# Mutating an antibody against a BolA family regulator

Our target is a BolA family transcriptional regulator from an unclassified Qipengyuania.

Target sequence: MPMAANDIVEAITSALPGAEVEMRDLAGDNDHWAAKVTAPQFAGKSRVQQHKMVYDALGGRMGGELHALQLTTQAPN

Starting antibody Fv, numbered sequentially along each chain: VH: QVQLVQSGAELKKPGSSVKVSCKASGYTFTDSDMNWVKQAPGQGLEWIGRIDPGNGGTHYNQDFKDKATLTVDKSTNTAYMELSSLRSEDTAVYYCARQDQFKLGDWGQGTLVTVSS VL: DIQMTQSPSTLSASVGDRVTITCKASENIEKFLSWYQQKPGKAPKLLIYGASILQTGVPSRFSGSGSGTDFTLTISSLQPDDFATYYCGQILDEPLTFGQGTKVEVK

A model of the two together, with the target as the first chain:
């Protein structure tokens, strides 16, 4: 079942307090998303670890619905 | 349409150094870590390290900490790996590989570095 | 460091055979396991990531399974293009580490 953008943002920000999430609809279909996540919890972590924290926030689903999520992560300045 | 294009083969003498380039296109260079991998002749794959092009941050395999130096040039979307104090066991093909989420999906064509007397 | 052990080291097979290659991690790597194919003189090509997810453009005769420490790559019906060396690799923790490779060659 596809997740709405608002549901993705809520899941991430609930799991990573203080995270800022920028969403973009890749195909105009409310189904395929690019997310840019900036979170203080990413400081000192590799990109893989940062991505894992986001995927865990979304229920640990690397295939299926999350297969279509294009993810960029960074620590705050 | 992601492309990683590496510099050409190098023939070097022991004690010298070499700098291998990896020019990236087809994605936002600063959004993905760039990894470097060694493959000695007839051998498997050995991770050298990675660099975050956004902030220049690096992490090296301990076996390469005194051998390899990773840098980037954001203005040309190019990653570099310098190998110092070359020895015969440094003879290998060296690959750059883009990390995108949980995969190394995009690889350069490889650069053969040959070290001989 | 997480050690990756592949078996077998070499496998002789014929076109049409079902081929199975295994990979064992020294620590729990969840599903953060990739499979690569490499032909002589070429870069490794990603086949599977996340233990079981096919990379775009990879034929469906390739499949992966496993989680934790034990992983399997299966080629359901070997084709002439599949004679190559295969590597597993983990991407959970740095240093990234690879299995020693499995050469699939003509019987």
């Amino acid at each position: 079942m596809p997740m709405a953008a608002n549901d993705i943002v809520e899941a991430i920000t609930s799991a990573l307090p203080g995270a800022e999430v920028e969403m973009r609809d890749l195909a105009g279909d409310n189904d395929h998303w690019a997310a840019k996540v900036t979170a203080p919890q990413f400081a000192g972590k590799s990109r893989v670890q940062q991505h894992k924290m986001v995927y865990d926030a979304l229920g640990g689903r690397m295939g299926g619905e999350l297969h279509a999520l294009q993810l960029t992560t960074q620590a705050p300045n | 349409q992601v492309q990683l294009v590496q510099s050409g083969a190098e023939l070097k003498k022991p004690g010298s150094s070499v700098k291998v380039s990896c020019k990236a296109s087809g994605y936002t260079f600063t959004d993905s870590d760039m990894n470097w991998v060694k493959q000695a002749p007839g051998q498997g794959l050995e991770w050298i390290g990675r660099i975050d092009p956004g902030n220049g941050g690096t992490h090296y395999n301990q076996d390469f900490k005194d051998k390899a130096t990773l840098t980037v040039d954001k203005s040309t979307n190019t990653a570099y790996m310098e190998l110092s104090s070359l020895r015969s066991e440094d003879t290998a093909v060296y690959y750059c590989a883009r990390q995108d989420q949980f995969k190394l999906g995009d690889w350069g064509q490889g650069t053969l570095v040959t070290v001989s007397s | 460091d997480i050690q990756m052990t592949q078996s077998p080291s070499t496998l002789s097979a014929s076109v049409g055979d079902r081929v199975t290659i295994t990979c064992k991690a020294s620590e729990n790597i969840e599903k953060f396991l990739s499979w690569y194919q490499q032909k002589p003189g070429k870069a490794p090509k990603l086949l599977i990531y996340g233990a079981s997810i096919l990379q775009t453009g990879v034929p469906s005769r390739f499949s992966g399974s496993g989680s934790g420490t034990d992983f399997t790559l299966t080629i359901s019906s070997l084709q002439p293009d599949d004679f190559a060396t295969y590597y597993c690799g983990q991407i959970l923790d740095e240093p990234l580490t690879f299995g020693q490779g499995t050469k699939v060659e003509v019987k």

Every structure and binding effect we discuss comes from computation, not measurement.

## Step 1

We begin with heavy-chain Q101G and light-chain I53K and D93V. Gln101, in CDR-H3, rests against target His51 and Leu71. Ile53, in CDR-L2, meets target Met62 and Gly63, while Asp93, in CDR-L3, grazes target Gln49.

Together they are predicted to improve binding, and this becomes the parent sequence. The new residues touch little: Gly101 brushes target Val48 and His51, Lys53 brushes Leu66, and Val93 has no lasting partner. Glycine may let its loop settle, but the contacts do not explain the gain.

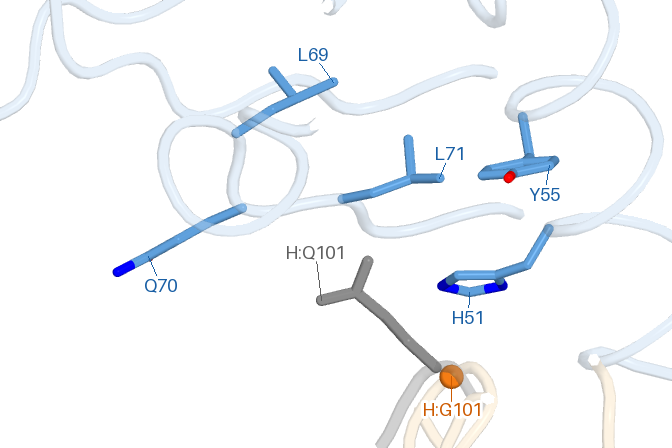
Heavy-chain Q101G near target His51 and Leu71, with the old side chain gray, the new residue orange and the target blue. These views use one predicted model apiece and draw its polar contacts as dashes; only those that persist from model to model count as bonds in the text.

## Step 2

Next come heavy-chain S32E and D52Y. Ser32, in CDR-H1, skims target Arg47, and Asp52, in CDR-H2, forms a salt bridge with it.

The predicted loss is large. The antibody shifts, Tyr52 lands on target Thr72, and Glu32 finds no regular contact. Heavy-chain Thr30, Asp31 and Asp33 lose their hydrogen bonds to Arg47. Asp33 gains a salt bridge to it, but that apparently cannot compensate.

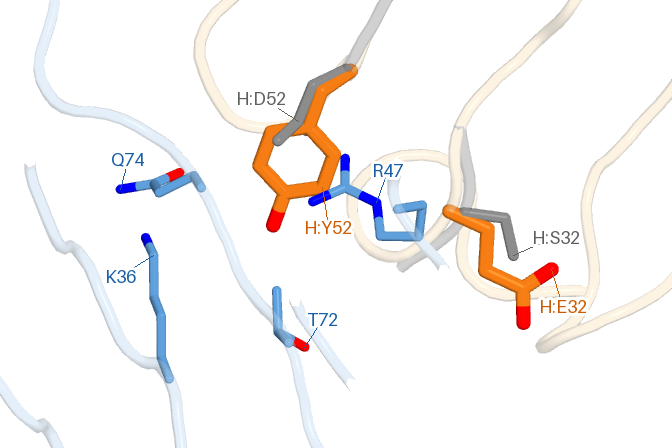
Heavy-chain D52Y and S32E with target Arg47 and Thr72.

## Step 3

Now we place three leucines: heavy-chain G101L and F102L, and light-chain E30L. Gly101 makes only glancing contact, whereas Phe102 lies against target Val48, His51, Lys52, Tyr55 and Leu66. Glu30, in CDR-L1, pairs with target Lys52, though it also sits near the like-charged Asp56.

This is predicted to impair binding severely, and no reliable docking emerges. Leucine cannot form a salt bridge, which may matter, but any of the three could be responsible.

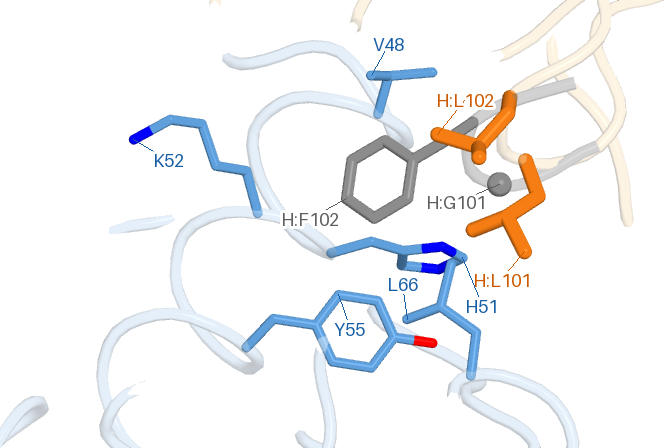
Heavy-chain F102L and G101L with target Val48, His51, Lys52, Tyr55 and Leu66.

## Step 4

Light-chain I91P changes a CDR-L3 residue that just reaches target Val48.

Predicted binding is essentially unchanged, so we keep the parent sequence. Proline touches Val48 just as lightly, and light-chain Lys31 picks up target Tyr55. This position seems to have some latitude.

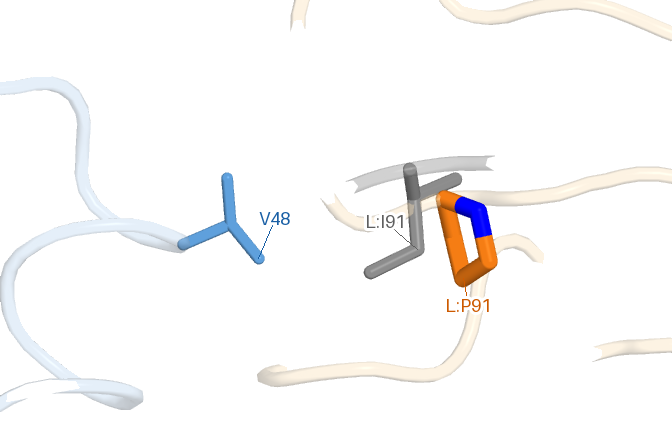
Light-chain I91P beside target Val48.

## Step 5

Heavy-chain D52L and G54K both fall in CDR-H2, where Asp52 pairs with target Arg47 and Gly54 grazes it.

We get a steep predicted loss, with the antibody's placement uncertain. Removing a negative charge and adding a positive one beside an arginine is a plausible cause.

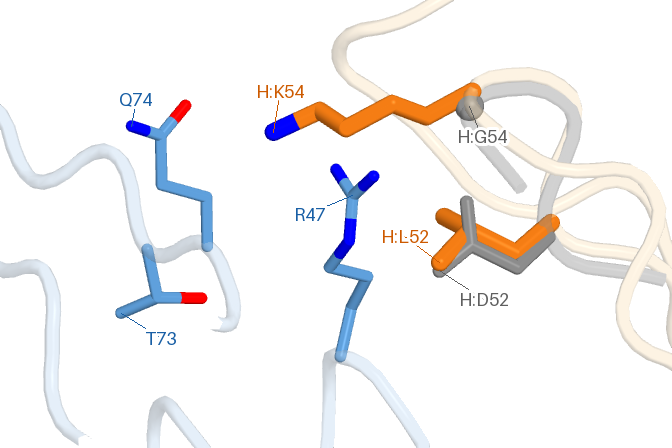
Heavy-chain D52L and G54K with target Arg47, Thr73 and Gln74.

## Step 6

Consider heavy-chain G54I and F102I with light-chain I91F. Gly54 and Ile91 lightly touch target Arg47 and Val48, respectively, while Phe102 covers the patch around His51.

The trio is predicted to impair binding greatly. The antibody moves, Ile54 meets target Gln74, and Phe91 still only skims Val48. Ile102 merely brushes Val48 and His51, so its branched shape may fit poorly, though bulk at 54 could also drive the shift.

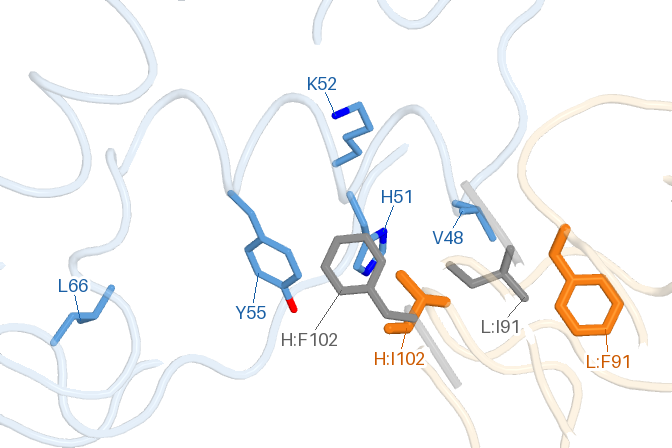
Heavy-chain F102I and light-chain I91F with target Val48, His51 and Tyr55.

## Step 7

Here we have heavy-chain D31Y and D52F. Asp31, in CDR-H1, hydrogen-bonds through its backbone to target Arg47, the salt-bridge partner of Asp52.

The result is a predicted loss. In a shifted complex, Tyr31 hydrogen-bonds to target Arg24 and Phe52 rests on Thr72. As in step 2, an aromatic ring at 52 accompanies lost hydrogen bonds around Arg47, suggesting that the aspartate helps anchor this arrangement.

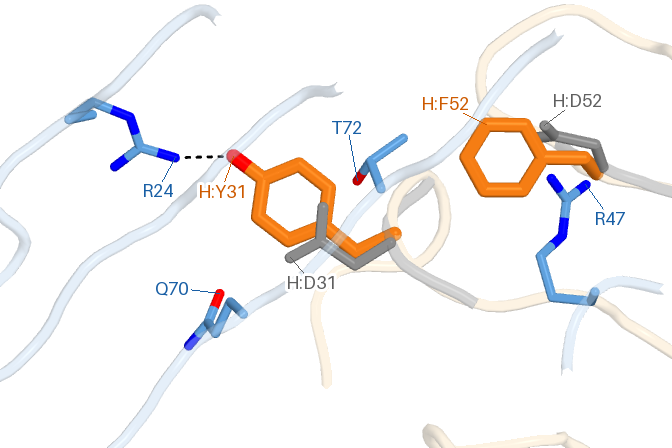
Heavy-chain D52F and D31Y with target Arg24, Arg47 and Thr72.

## Step 8

We combine heavy-chain F102Q with light-chain E30D and E94P. Phe102 covers the target's His51 patch, Glu30 pairs with its Lys52, and Glu94, in CDR-L3, grazes its Ser46.

Binding is predicted to suffer badly, and the complex has no dependable geometry. Glutamine may be too polar for that patch, and aspartate may be too short to reach Lys52.

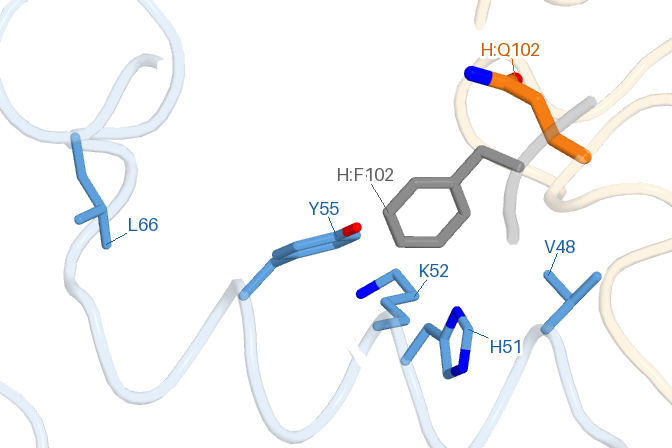
Heavy-chain F102Q with target Val48, His51, Lys52, Tyr55 and Leu66.

## Step 9

This step joins heavy-chain D33T and F102V with light-chain E30D. Asp33, in CDR-H1, lies against target Arg47 and hydrogen-bonds to its backbone. Phe102 and Glu30 both contact target Lys52.

A large predicted loss follows, without a trustworthy structure. The mutations may weaken the hold on both basic residues at once, but we cannot separate their effects.

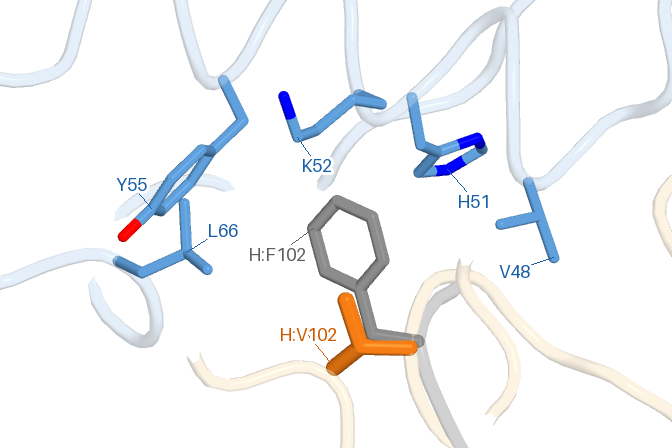
Heavy-chain F102V with target Val48, His51, Lys52, Tyr55 and Leu66.

## Step 10

Take heavy-chain D31I, D33E and F102H. Both aspartates hydrogen-bond with target Arg47, and Phe102 sits on the His51 patch.

These are predicted to impair binding sharply, leaving the docking unresolved. Glutamate keeps the charge at 33, but its extra length may spoil the hydrogen bond. Histidine's polarity is another suspect.

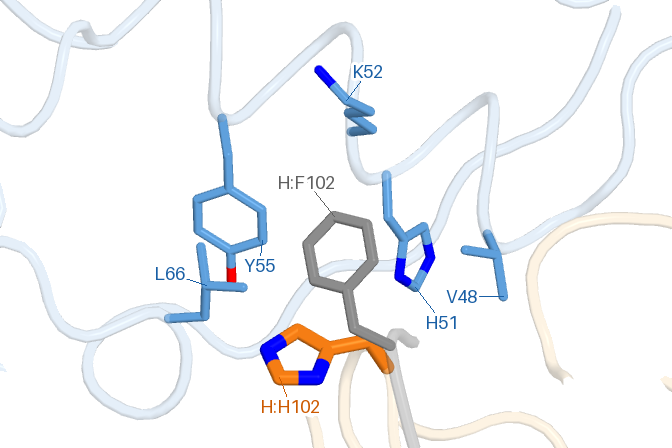
Heavy-chain F102H with target Val48, His51, Lys52, Tyr55 and Leu66.

## Step 11

Light-chain E30Q and E94S replace the glutamate paired with target Lys52 and the one skimming Ser46.

The predicted loss is heavy, and no convincing complex forms. Glutamine preserves length without charge, so the missing salt bridge is a likely cause, although E94S may contribute.

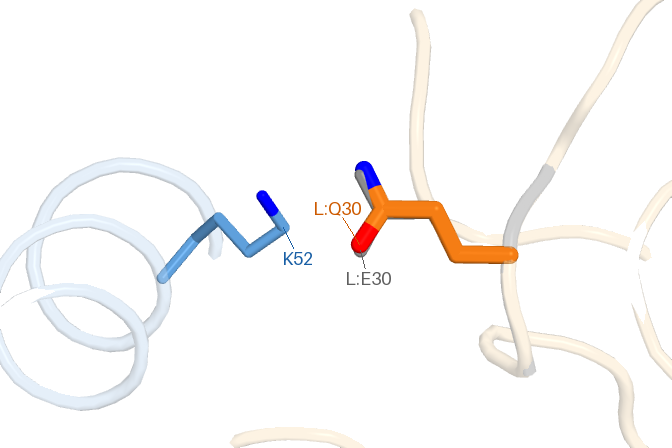
Light-chain E30Q with target Lys52.

## Step 12

Light-chain F32Q alters a CDR-L1 ring that lies against target Lys52 and Tyr55.

On its own, it is predicted to impair binding drastically, with no reliable placement. A flexible amide probably cannot replace the flat, nonpolar surface that meets the lysine's carbon chain and the tyrosine ring.

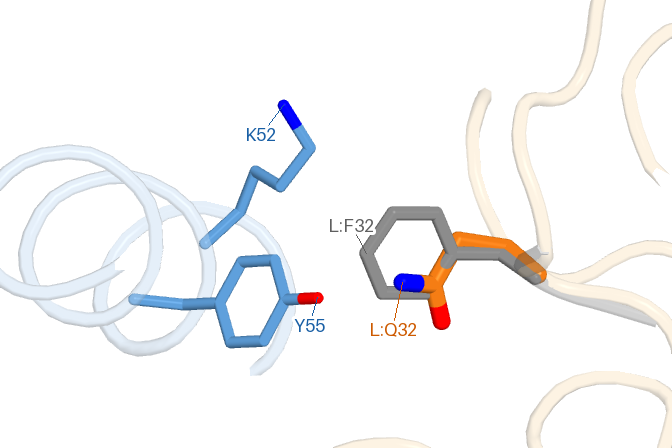
Light-chain F32Q with target Lys52 and Tyr55.

## Step 13

With light-chain K53M, we swap a lysine that only brushes target Leu66.

The prediction shows no real change, and the parent sequence stays. Methionine makes no persistent contact, so neither long side chain appears to contribute much.

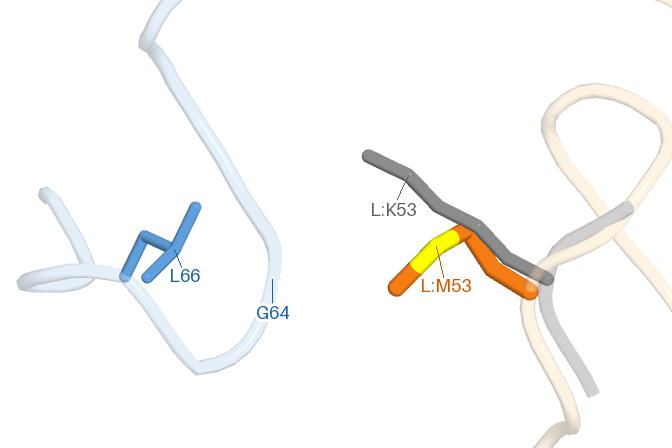
Light-chain K53M near target Gly64 and Leu66.

## Step 14

Now come heavy-chain D33Q and light-chain L92F and E94I. Asp33 holds target Arg47, Leu92 in CDR-L3 leans on target Lys52, and Glu94 grazes Ser46.

We see a major predicted loss and no settled docking. Neutralizing Asp33 or crowding Lys52 with a larger residue could each account for it.

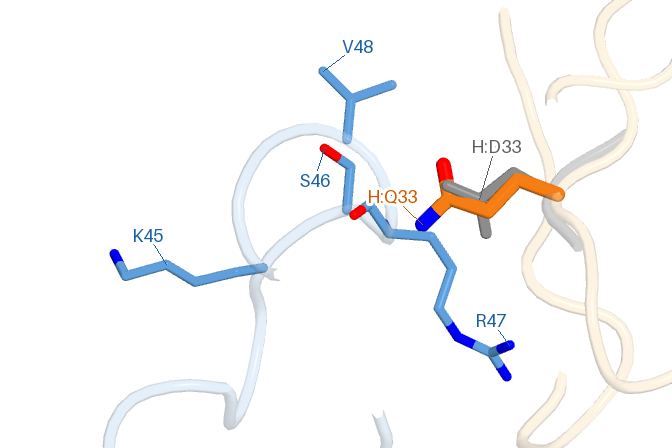
Heavy-chain D33Q with target Lys45, Ser46, Arg47 and Val48.

## Step 15

Heavy-chain Q99N shortens a CDR-H3 residue resting on target Val48. Light-chain K53I restores the original isoleucine where lysine skims target Leu66.

The pair brings a predicted gain and becomes the parent sequence. Ile53 now nestles against Leu66, a natural hydrophobic match, while Asn99 lightly touches target Arg47 and Val48. Heavy-chain Asp33 adds a salt bridge to Arg47, and Asp31 meets target Thr72. Either mutation could be behind the gain.

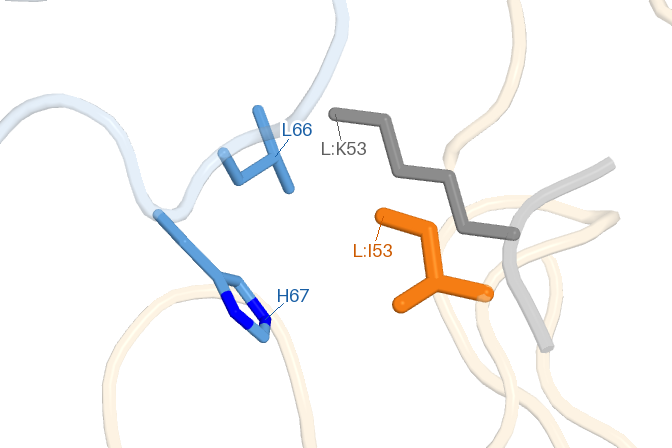
Light-chain K53I with target Leu66 and His67.

## Step 16

We turn to heavy-chain R50N, N99L and F102I. Arg50, in CDR-H2, lies against target Ser46, Asn99 grazes Arg47 and Val48, and Phe102 covers the His51 patch.

The combination is predicted to impair binding. The antibody shifts, with Leu99 on target His51, Ile102 on Tyr55 and Asn50 lacking a partner. Heavy-chain Asp33 loses both its hydrogen bond and its salt bridge to Arg47, which probably outweighs the new packing.

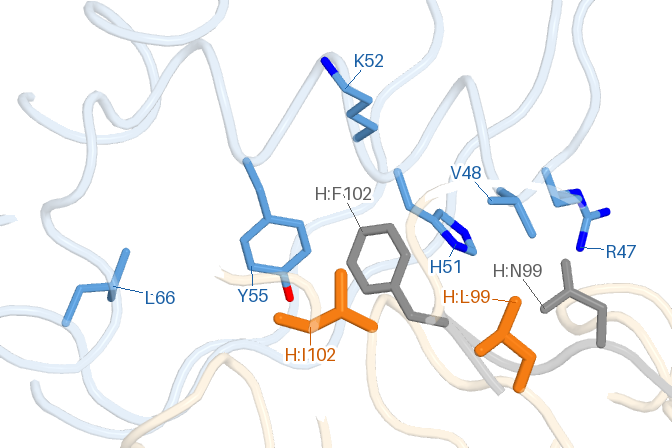
Heavy-chain F102I and N99L with target Arg47, His51 and Tyr55.

## Step 17

Heavy-chain F102M replaces the ring that contacts target Val48, His51, Lys52, Tyr55 and Leu66.

This single mutation is predicted to improve binding, and we keep it. Met102 itself only brushes Val48 and His51. However, heavy-chain Asp31 gains a salt bridge to target Lys36, heavy-chain Arg50 hydrogen-bonds to the backbone of target Gly44, and light-chain Phe32 reaches Val48. Perhaps a flexible, unbranched, nonpolar side chain lets the surrounding loops seat better.

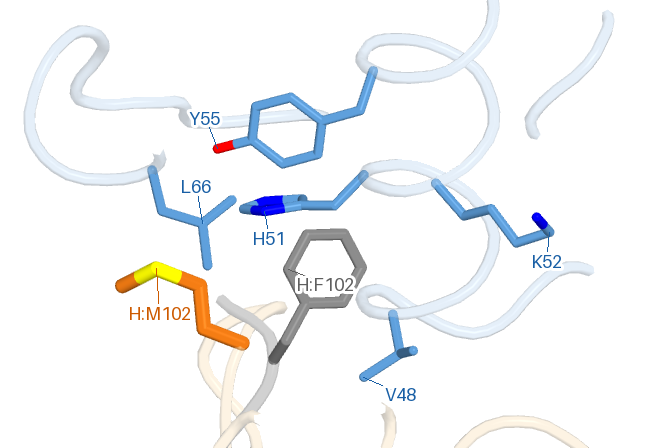
Heavy-chain F102M with target Val48, His51, Lys52, Tyr55 and Leu66.

## What this target wants

The best design carries heavy-chain Q99N, Q101G and F102M and light-chain D93V, for a large predicted gain over the start.

Final sequence: VH: QVQLVQSGAELKKPGSSVKVSCKASGYTFTDSDMNWVKQAPGQGLEWIGRIDPGNGGTHYNQDFKDKATLTVDKSTNTAYMELSSLRSEDTAVYYCARNDGMKLGDWGQGTLVTVSS VL: DIQMTQSPSTLSASVGDRVTITCKASENIEKFLSWYQQKPGKAPKLLIYGASILQTGVPSRFSGSGSGTDFTLTISSLQPDDFATYYCGQILVEPLTFGQGTKVEVK

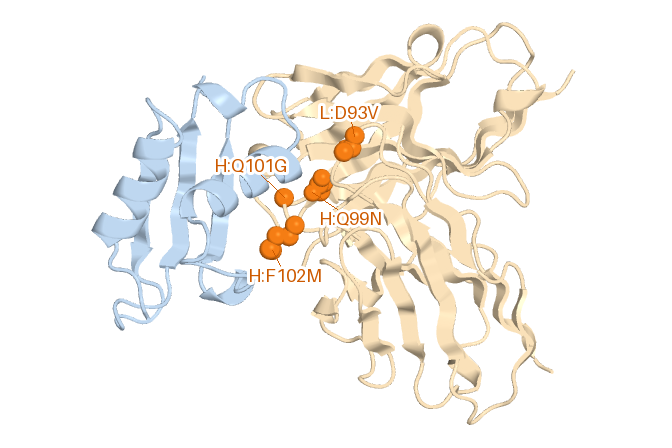
The final complex, with the target pale blue, the antibody pale orange and the side chains that differ from the start as orange spheres.

The predictions favor holding two basic residues in the target's helical region. Arg47 takes salt bridges from heavy-chain Asp33 and Asp52, and hydrogen bonds from the backbones of Thr30 and Asp31. Nearby, heavy-chain Arg50 meets target Gly44 and Ser46. Target Lys52 pairs with light-chain Glu30, while light-chain Phe32 and Leu92 supply nonpolar packing. Light-chain Phe32 and Ile91 also cover target Val48.

In CDR-H3, the predictions favor methionine over phenylalanine at 102, alongside the small Asn99 and Gly101. Other replacements at 102 appear only in combinations, all with predicted losses. Light-chain positions 53 and 91 seem more forgiving.

They disfavor glutamine at light-chain 32 and, on the evidence of combined mutations, adding bulk at heavy-chain 54 or removing or resizing the acids that face target Arg47 and Lys52.